Nanobody design against UPF0235 protein COU98_01365

The target was UPF0235 protein COU98_01365, from candidate phyla bacteria.

Target sequence: MRIFVTAKPDAKQEKIERIDENHFIVWVKEPPIKGKANQAIIKALADFFNLPKSAIQIISGFTSKQKTVEIKCFKMENK

Starting nanobody, numbered sequentially like the target: QVQLVESGGGLVQAGDSLRLSCAASGRTYSLVVVGWFRQALGKEREFVAVIHLLLGSTYYTDSVKGRFTISRDNAKNTVYLQMNSLKPEDTAVYYCARLRQGSNHDYVNPEDYDYWGQGTQVTVSS

Folding the sequences together gives this model.
Amino acid sequence: MRIFVTAKPDAKQEKIERIDENHFIVWVKEPPIKGKANQAIIKALADFFNLPKSAIQIISGFTSKQKTVEIKCFKMENK
Amino acid sequence: QVQLVESGGGLVQAGDSLRLSCAASGRTYSLVVVGWFRQALGKEREFVAVIHLLLGSTYYTDSVKGRFTISRDNAKNTVYLQMNSLKPEDTAVYYCARLRQGSNHDYVNPEDYDYWGQGTQVTVSS
Repeated sequence: MRIFVTAKPDAKQEKIERIDENHFIVWVKEPPIKGKANQAIIKALADFFNLPKSAIQIISGFTSKQKTVEIKCFKMENK
Repeated sequence: QVQLVESGGGLVQAGDSLRLSCAASGRTYSLVVVGWFRQALGKEREFVAVIHLLLGSTYYTDSVKGRFTISRDNAKNTVYLQMNSLKPEDTAVYYCARLRQGSNHDYVNPEDYDYWGQGTQVTVSS
């Protein structure tokens, strides 16, 4: 499943806002330097969706504020 | 900030069906994973079913597989538990709950849920 993310790095606080079914604005405190903001975006999305970080992958827009993110199929199971 | 209210419980005969509703209000955008739990008299609260509201993934405890179906209606902010072929062993108070946000929560563990409804009684007579 693919979603679109508008990244807001260097924010005062971490926040996620859902604009529509497939589009999210993600604020992170980290600067947009050497993947720091990207890693924070992945963690914020994983926490928001109750998924492991490995289920969240940026697939385009690595250096752009406009990103395409893939949410991998995740099977719920009892451990 | 999210409130959950269960409804649809009642007294039925073995073999009957019921549909429970879990109506959500408040800031429902934070409602990502919803579980149904039940508690029979003198027993601990036990997992029944769970749904991921974005992905549509579901999981059921073994004793209800093939009889119960969890589903959602996004327009109504409501999660359903359709219970078919009810048995006296299904008698319990049924609760819906939201899983805590975070990447490492156990979907079947009631302690990992942070907002609970007040429950609806389901009684199945033989």

All structures and effects described here were computed, so every outcome is a prediction rather than a measurement.

1. The first candidate combined L55->W in CDR2 with S103->R in CDR3. L55 had rested against target L51 and I71, while S103 touched target A46 and hydrogen-bonded to D47 through its backbone. The predicted effect was strongly negative. The complex could not be modelled with confidence, so neither larger side chain could be singled out, and the starting design remained the baseline.

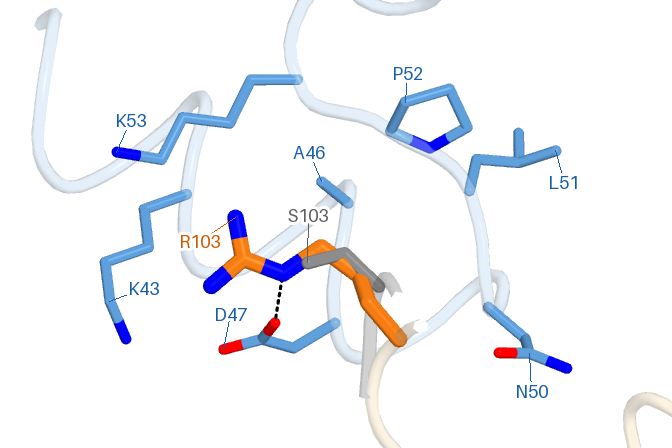
S103->R near target A46, D47 and N50, with the old side chain in gray, the new one in orange and target residues in blue. These views use one predicted model apiece and draw its polar contacts as dashes; the text follows the consensus of the predictions, so the two can differ.

2. L54->M changed a CDR2 residue that lay against target M1 and F49. Predicted affinity was essentially unchanged. Methionine kept both contacts and reached target R18, but binder Y59, S103 and Y107 each lost a contact, perhaps offsetting the gain. The mutation was not kept.

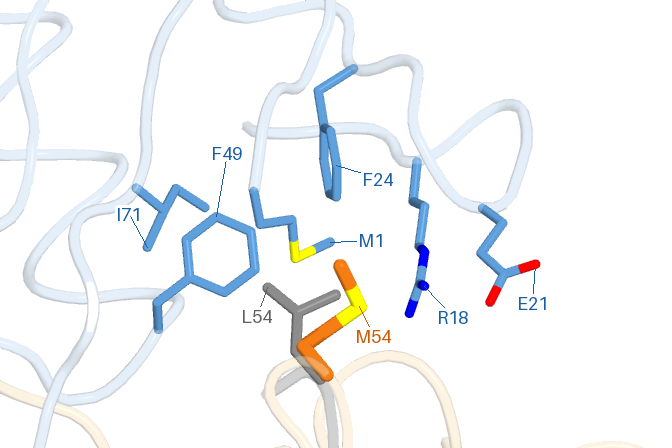
L54->M among target M1, R18, F49 and I71.

3. L54->M was paired with S103->I, which replaced the serine beside target A46 and D47 at the end of a helix. This candidate came out far ahead in the prediction and became the baseline. M54 again reached target R18. The I103 backbone bonded to target N50, while binder G102 lost its bond there and N104 settled against target L51 and P52. Since L54->M alone had been neutral, S103->I probably drove the gain, at least alongside M54, by reseating CDR3.

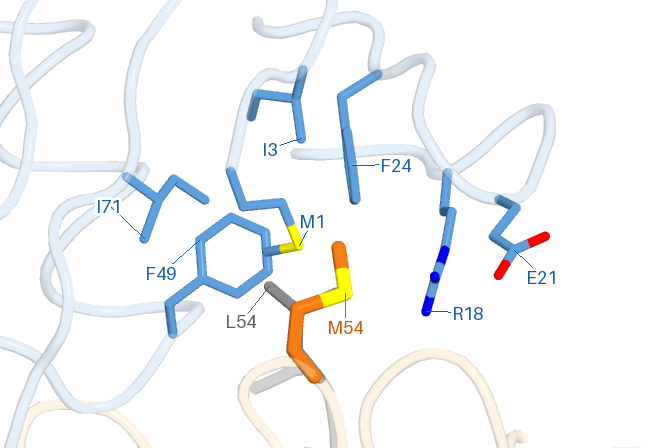
L54->M with target M1, I3, R18, F49 and I71.

4. Y59->T altered the CDR2 tyrosine that lay along M76, E77 and N78 in the target's C-terminal tail. The calculation heavily disfavored it, and no reliable binding arrangement emerged. Threonine was probably too short to replace the broad ring supporting the tail. Y59 stayed.

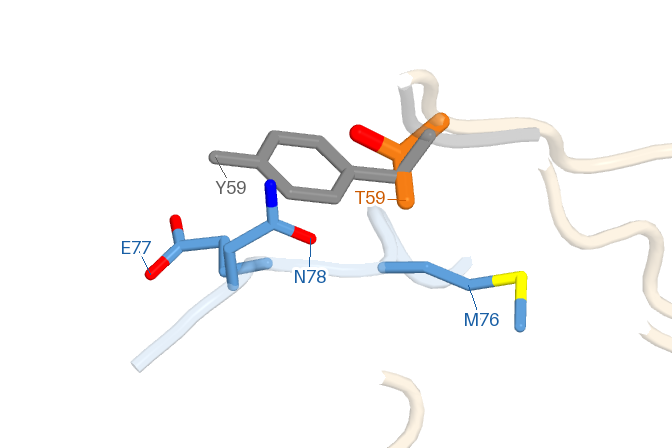
Y59->T beside target M76, E77 and N78.

5. I103->L exchanged isomers at the CDR3 position whose backbone bonded to target N50. The candidate was expected to be a much weaker binder and was dropped. L103 made no lasting contact, binder N104 left target L51 and P52, and binder S57 left target M76. In this background, a small change of shape seemed enough to unsettle the loop.

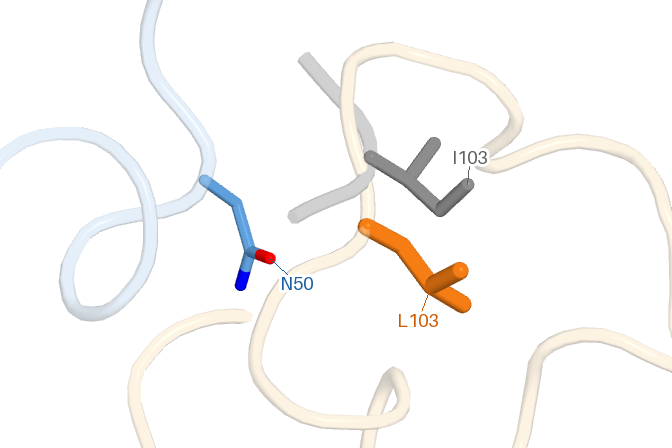
I103->L next to target N50.

6. D112->N removed a negative charge from a CDR3 residue with no persistent target contact. Predicted affinity increased, and the mutation joined the baseline. N112 also stayed clear of the target, while binder Y107 gave up target N50 and F74 and picked up E77. These contacts did not explain the gain, although an indirect effect on loop shape or charge was possible.

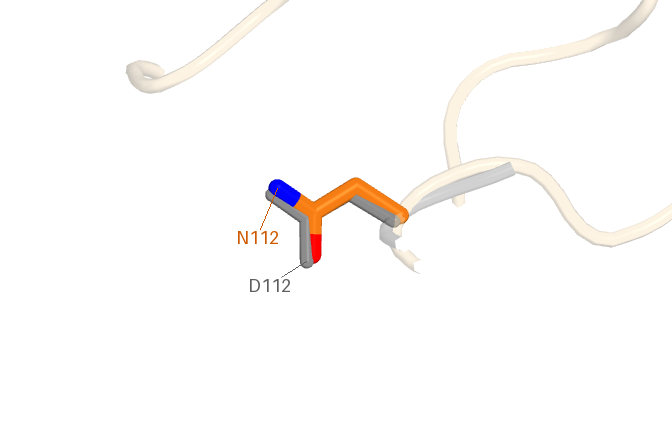
D112->N, with no target residue close enough to be drawn.

7. I103->L was combined with V108->A, both in CDR3. I103 had made its backbone bond to target N50, and V108 had leaned on target N78. The prediction put this candidate level with the baseline, and neither mutation was kept. This time L103 preserved the N50 bond, and the backbones of binder A108 and Y107 bonded to target N78. The cost of leucine in candidate 5 therefore seemed to depend on context, with either N112 or A108 possibly compensating.

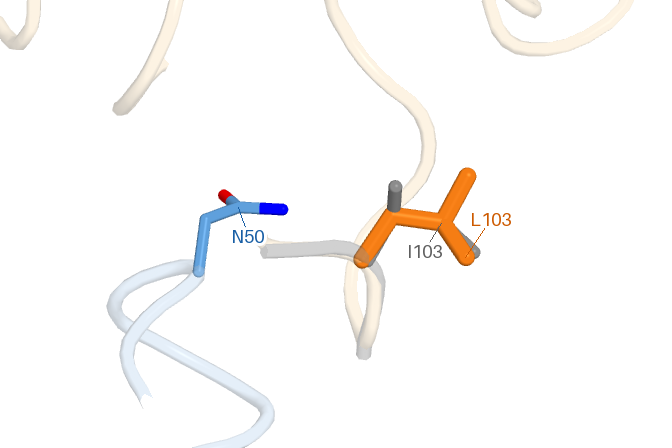
I103->L with target N50.

8. Y107->D replaced the CDR3 ring that rested on target M76 and E77. Predicted affinity decreased sharply, so tyrosine was retained. Aspartate found no stable partner, binder V50 and H52 lost target M76, and binder S57 lost its bond to the target F74 backbone. New contacts from binder H105 to target N50 and L51 did not compensate. The ring probably helped hold the tail against CDR2, a job poorly suited to a short, charged side chain.

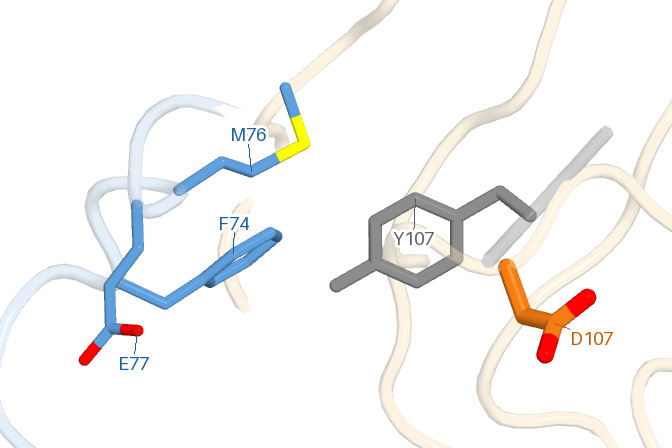
Y107->D near target F74, M76 and E77.

9. S30->A in CDR1 came with L55->S in CDR2. S30 had only grazed target F48, whereas L55 had nestled against target L51 and I71. The pair came out behind in the prediction and was set aside. A30 remained peripheral, and S55 merely brushed target F74. Despite new hydrogen bonds from binder S57 and Y107 to the tail, the lost hydrophobic packing was the likelier cause, though it was not tested separately.

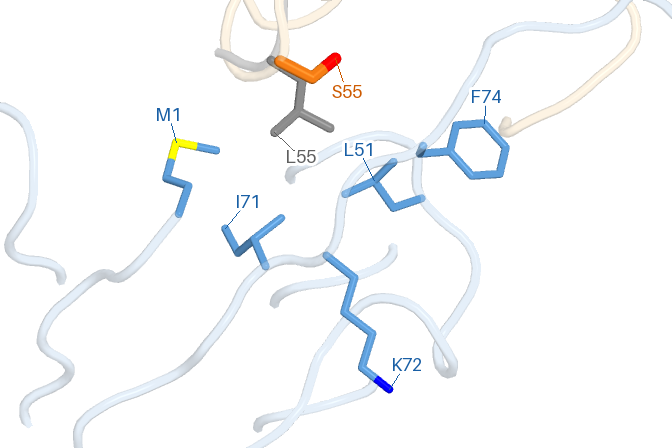
L55->S among target M1, L51, I71 and F74.

10. R100->D reversed the charge of a CDR3 residue that bonded to target N50 through its backbone. The predicted effect was negative, and arginine stayed. D100 kept the same bond, so the contacts offered no explanation.

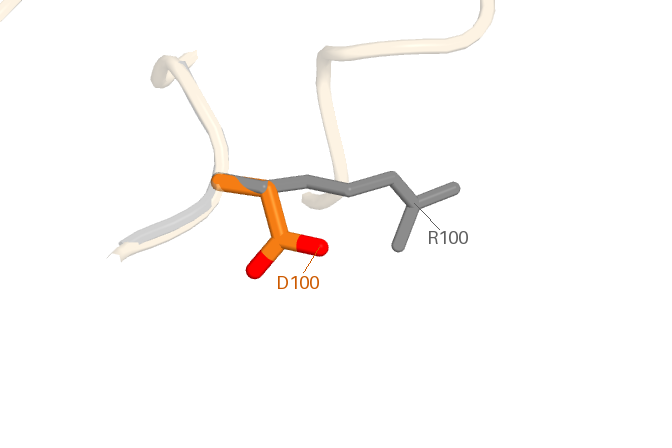
R100->D, with no target residue near enough to be drawn.

11. Y29->L and V33->S both changed CDR1. Y29 had touched target R18, and V33 had sat against target N50 and M76. The calculation favored the pair, which entered the baseline. L29 contacted target R18 and D20 and made a backbone hydrogen bond to R18, while S33 hydrogen-bonded to target N50. Binder M54 also reached target I71, and Y107 bonded to target N78. Leucine may have let CDR1 approach the target strand, and a small hydroxyl plausibly suited the N50 amide, but the two effects could not be separated.

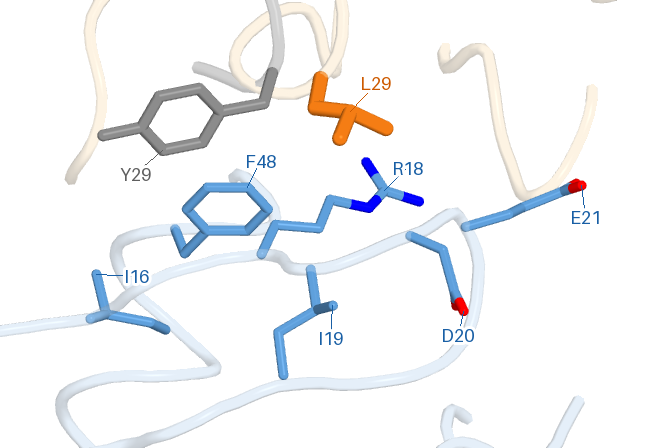
Y29->L beside target R18, I19, D20 and E21.

12. L55->W was tried alone, at a point when the leucine touched target M1 and L51. The candidate was expected to be a weaker binder and was not adopted. Tryptophan kept L51 and spread over target I71, K72 and C73, but left M1, and binder Y59 lost target E77. Together with candidates 1 and 9, this suggested that the patch suited a medium-sized hydrophobic residue better than a bulky or small polar one.

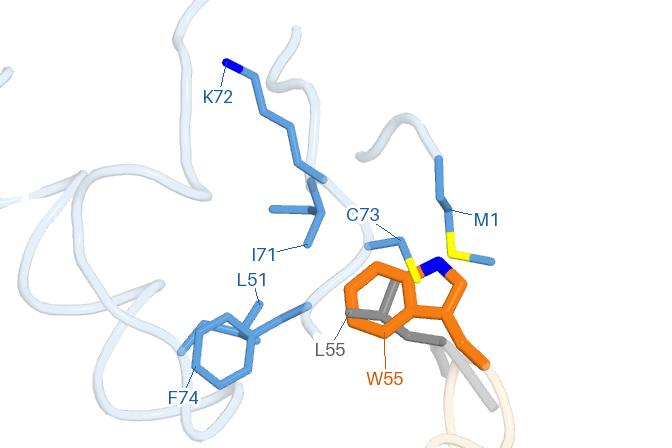
W55 from the L55->W mutation, with target M1, L51, I71, K72 and C73.

13. G102->T was paired with Y107->R in CDR3. G102 had shared a backbone-to-backbone hydrogen bond with target D47, while Y107 lay on target M76 and E77 and bonded to N78 through its backbone. The candidate fell far behind in the prediction and was discarded. T102 scarcely reached D47. R107 kept M76 and bonded to the target N50 backbone, but lost E77 and N78. Removing the ring fitted the lesson of candidate 8, although the branched threonine may also have disturbed the loop.

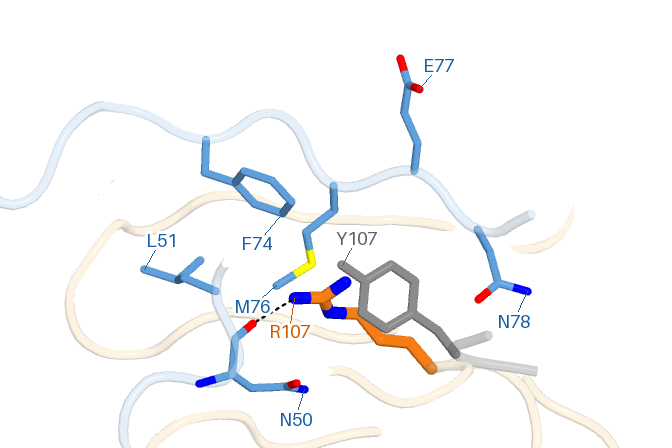
Y107->R near target N50, M76, E77 and N78.

14. S33->Y in CDR1 was combined with H52->I in CDR2. S33 had hydrogen-bonded to target N50, while H52 bonded to the target F49 backbone and touched M76. The predicted effect was large and negative, so both were rejected. The nanobody shifted on the target, with Y33 bonding to the backbones of target F48 and N50 and I52 resting on F49. Binder L29, V32 and V50 all lost contacts. Crowding by tyrosine, or isoleucine's inability to replace the histidine hydrogen bond, could have caused the shift.

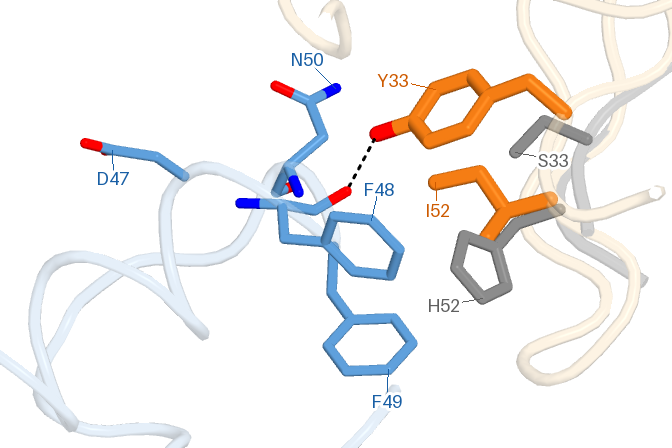
S33->Y and H52->I near target D47, F48, F49 and N50, with the old binder laid onto the new pose.

15. G102->R and D106->N changed CDR3 residues whose backbones bonded to target D47 and N78, respectively. Predicted affinity stayed about the same, as did the baseline. Both bonds survived, and R102 added a salt bridge to D47. That ion pair may have been too exposed to water to contribute much.

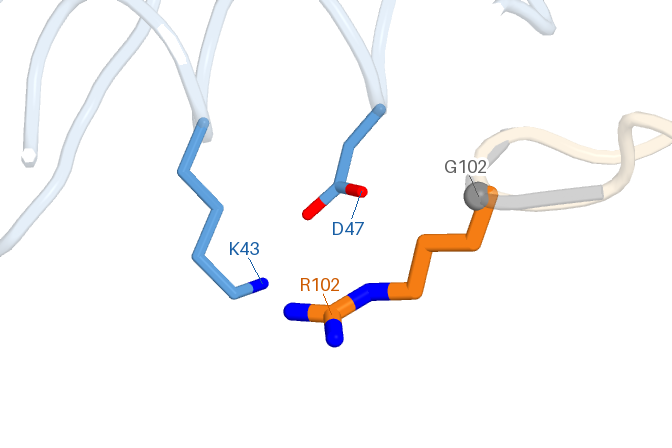
G102->R with target K43 and D47.

16. L99->T came with N104->M, both in CDR3. L99 had pressed against target N50, while N104 touched target L51 and P52 and hydrogen-bonded to the L51 backbone. The pair was strongly disfavored by the calculation and was not carried forward. M104 touched N50, L51 and P52 but could not make asparagine's bond. T99 and the binder G102 backbone bonded to target N50, while binder S33 lost its bond there. Either mutation may have upset the polar network around this loop.

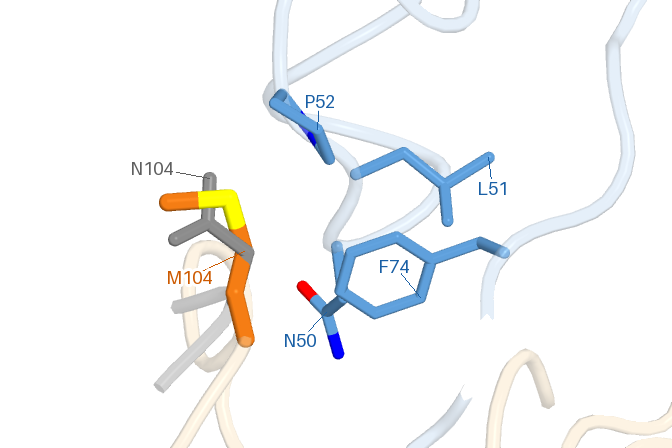
N104->M beside target N50, L51, P52 and F74.

17. Q101->R and G102->D altered neighboring CDR3 residues, the first touching target F48 and the second bonded backbone-to-backbone with target D47. The predicted effect was neutral, and the baseline stood. R101 still touched F48, and D102 kept the bond and lay against D47. With candidate 15, this suggested that the backbone at position 102 mattered more than its charge.

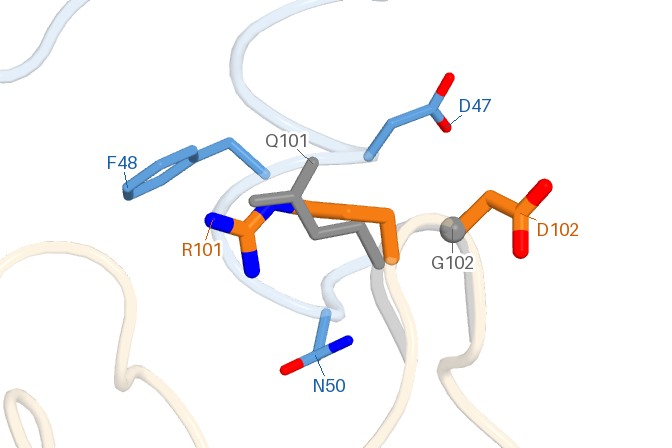
Q101->R and G102->D near target D47, F48 and N50.

The best design was candidate 11, carrying Y29->L, V33->S, L54->M, S103->I and D112->N. It was expected to be a much stronger binder than the starting nanobody, and its interface was modelled with confidence.

Final sequence: QVQLVESGGGLVQAGDSLRLSCAASGRTLSLVSVGWFRQALGKEREFVAVIHLMLGSTYYTDSVKGRFTISRDNAKNTVYLQMNSLKPEDTAVYYCARLRQGINHDYVNPENYDYWGQGTQVTVSS

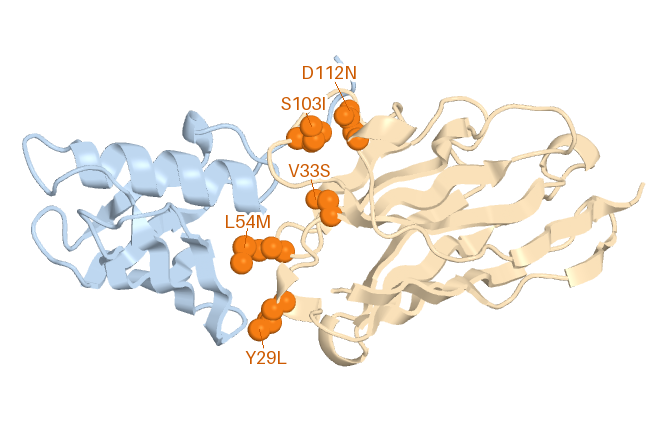
The whole final complex, with the target in pale blue, the binder in pale orange and the side chains that differ from the start as orange spheres.

The predictions favored a binder that held the target's D47 to P52 segment through hydrogen bonds. The backbones of binder positions 100, 102 and 103 took part, together with a small hydroxyl at 33, histidine at 52 and asparagine at 104. Binder V32 and L99 packed alongside. Isoleucine was the most dependable residue at 103, and position 102 accepted either charge in the pairs tested.

On the target's tail, from M76 to N78, the calculation preferred tyrosines at binder positions 59 and 107. The hydrophobic patch of target M1, F49, L51 and I71 suited medium-sized nonpolar side chains, with leucine or methionine at binder position 54 and leucine at 55. Binder L29, introduced together with S33, extended the interface to target R18 and D20. Asparagine at 112 and arginine at 100 were each favored over aspartate, for reasons the contacts did not reveal.

The predictions argued against replacing either tail-binding tyrosine, making position 55 bulky or small and polar, and disturbing the polar contacts around target N50. New contacts were a poor guide by themselves, since several candidates gained them while predicted affinity stalled or fell.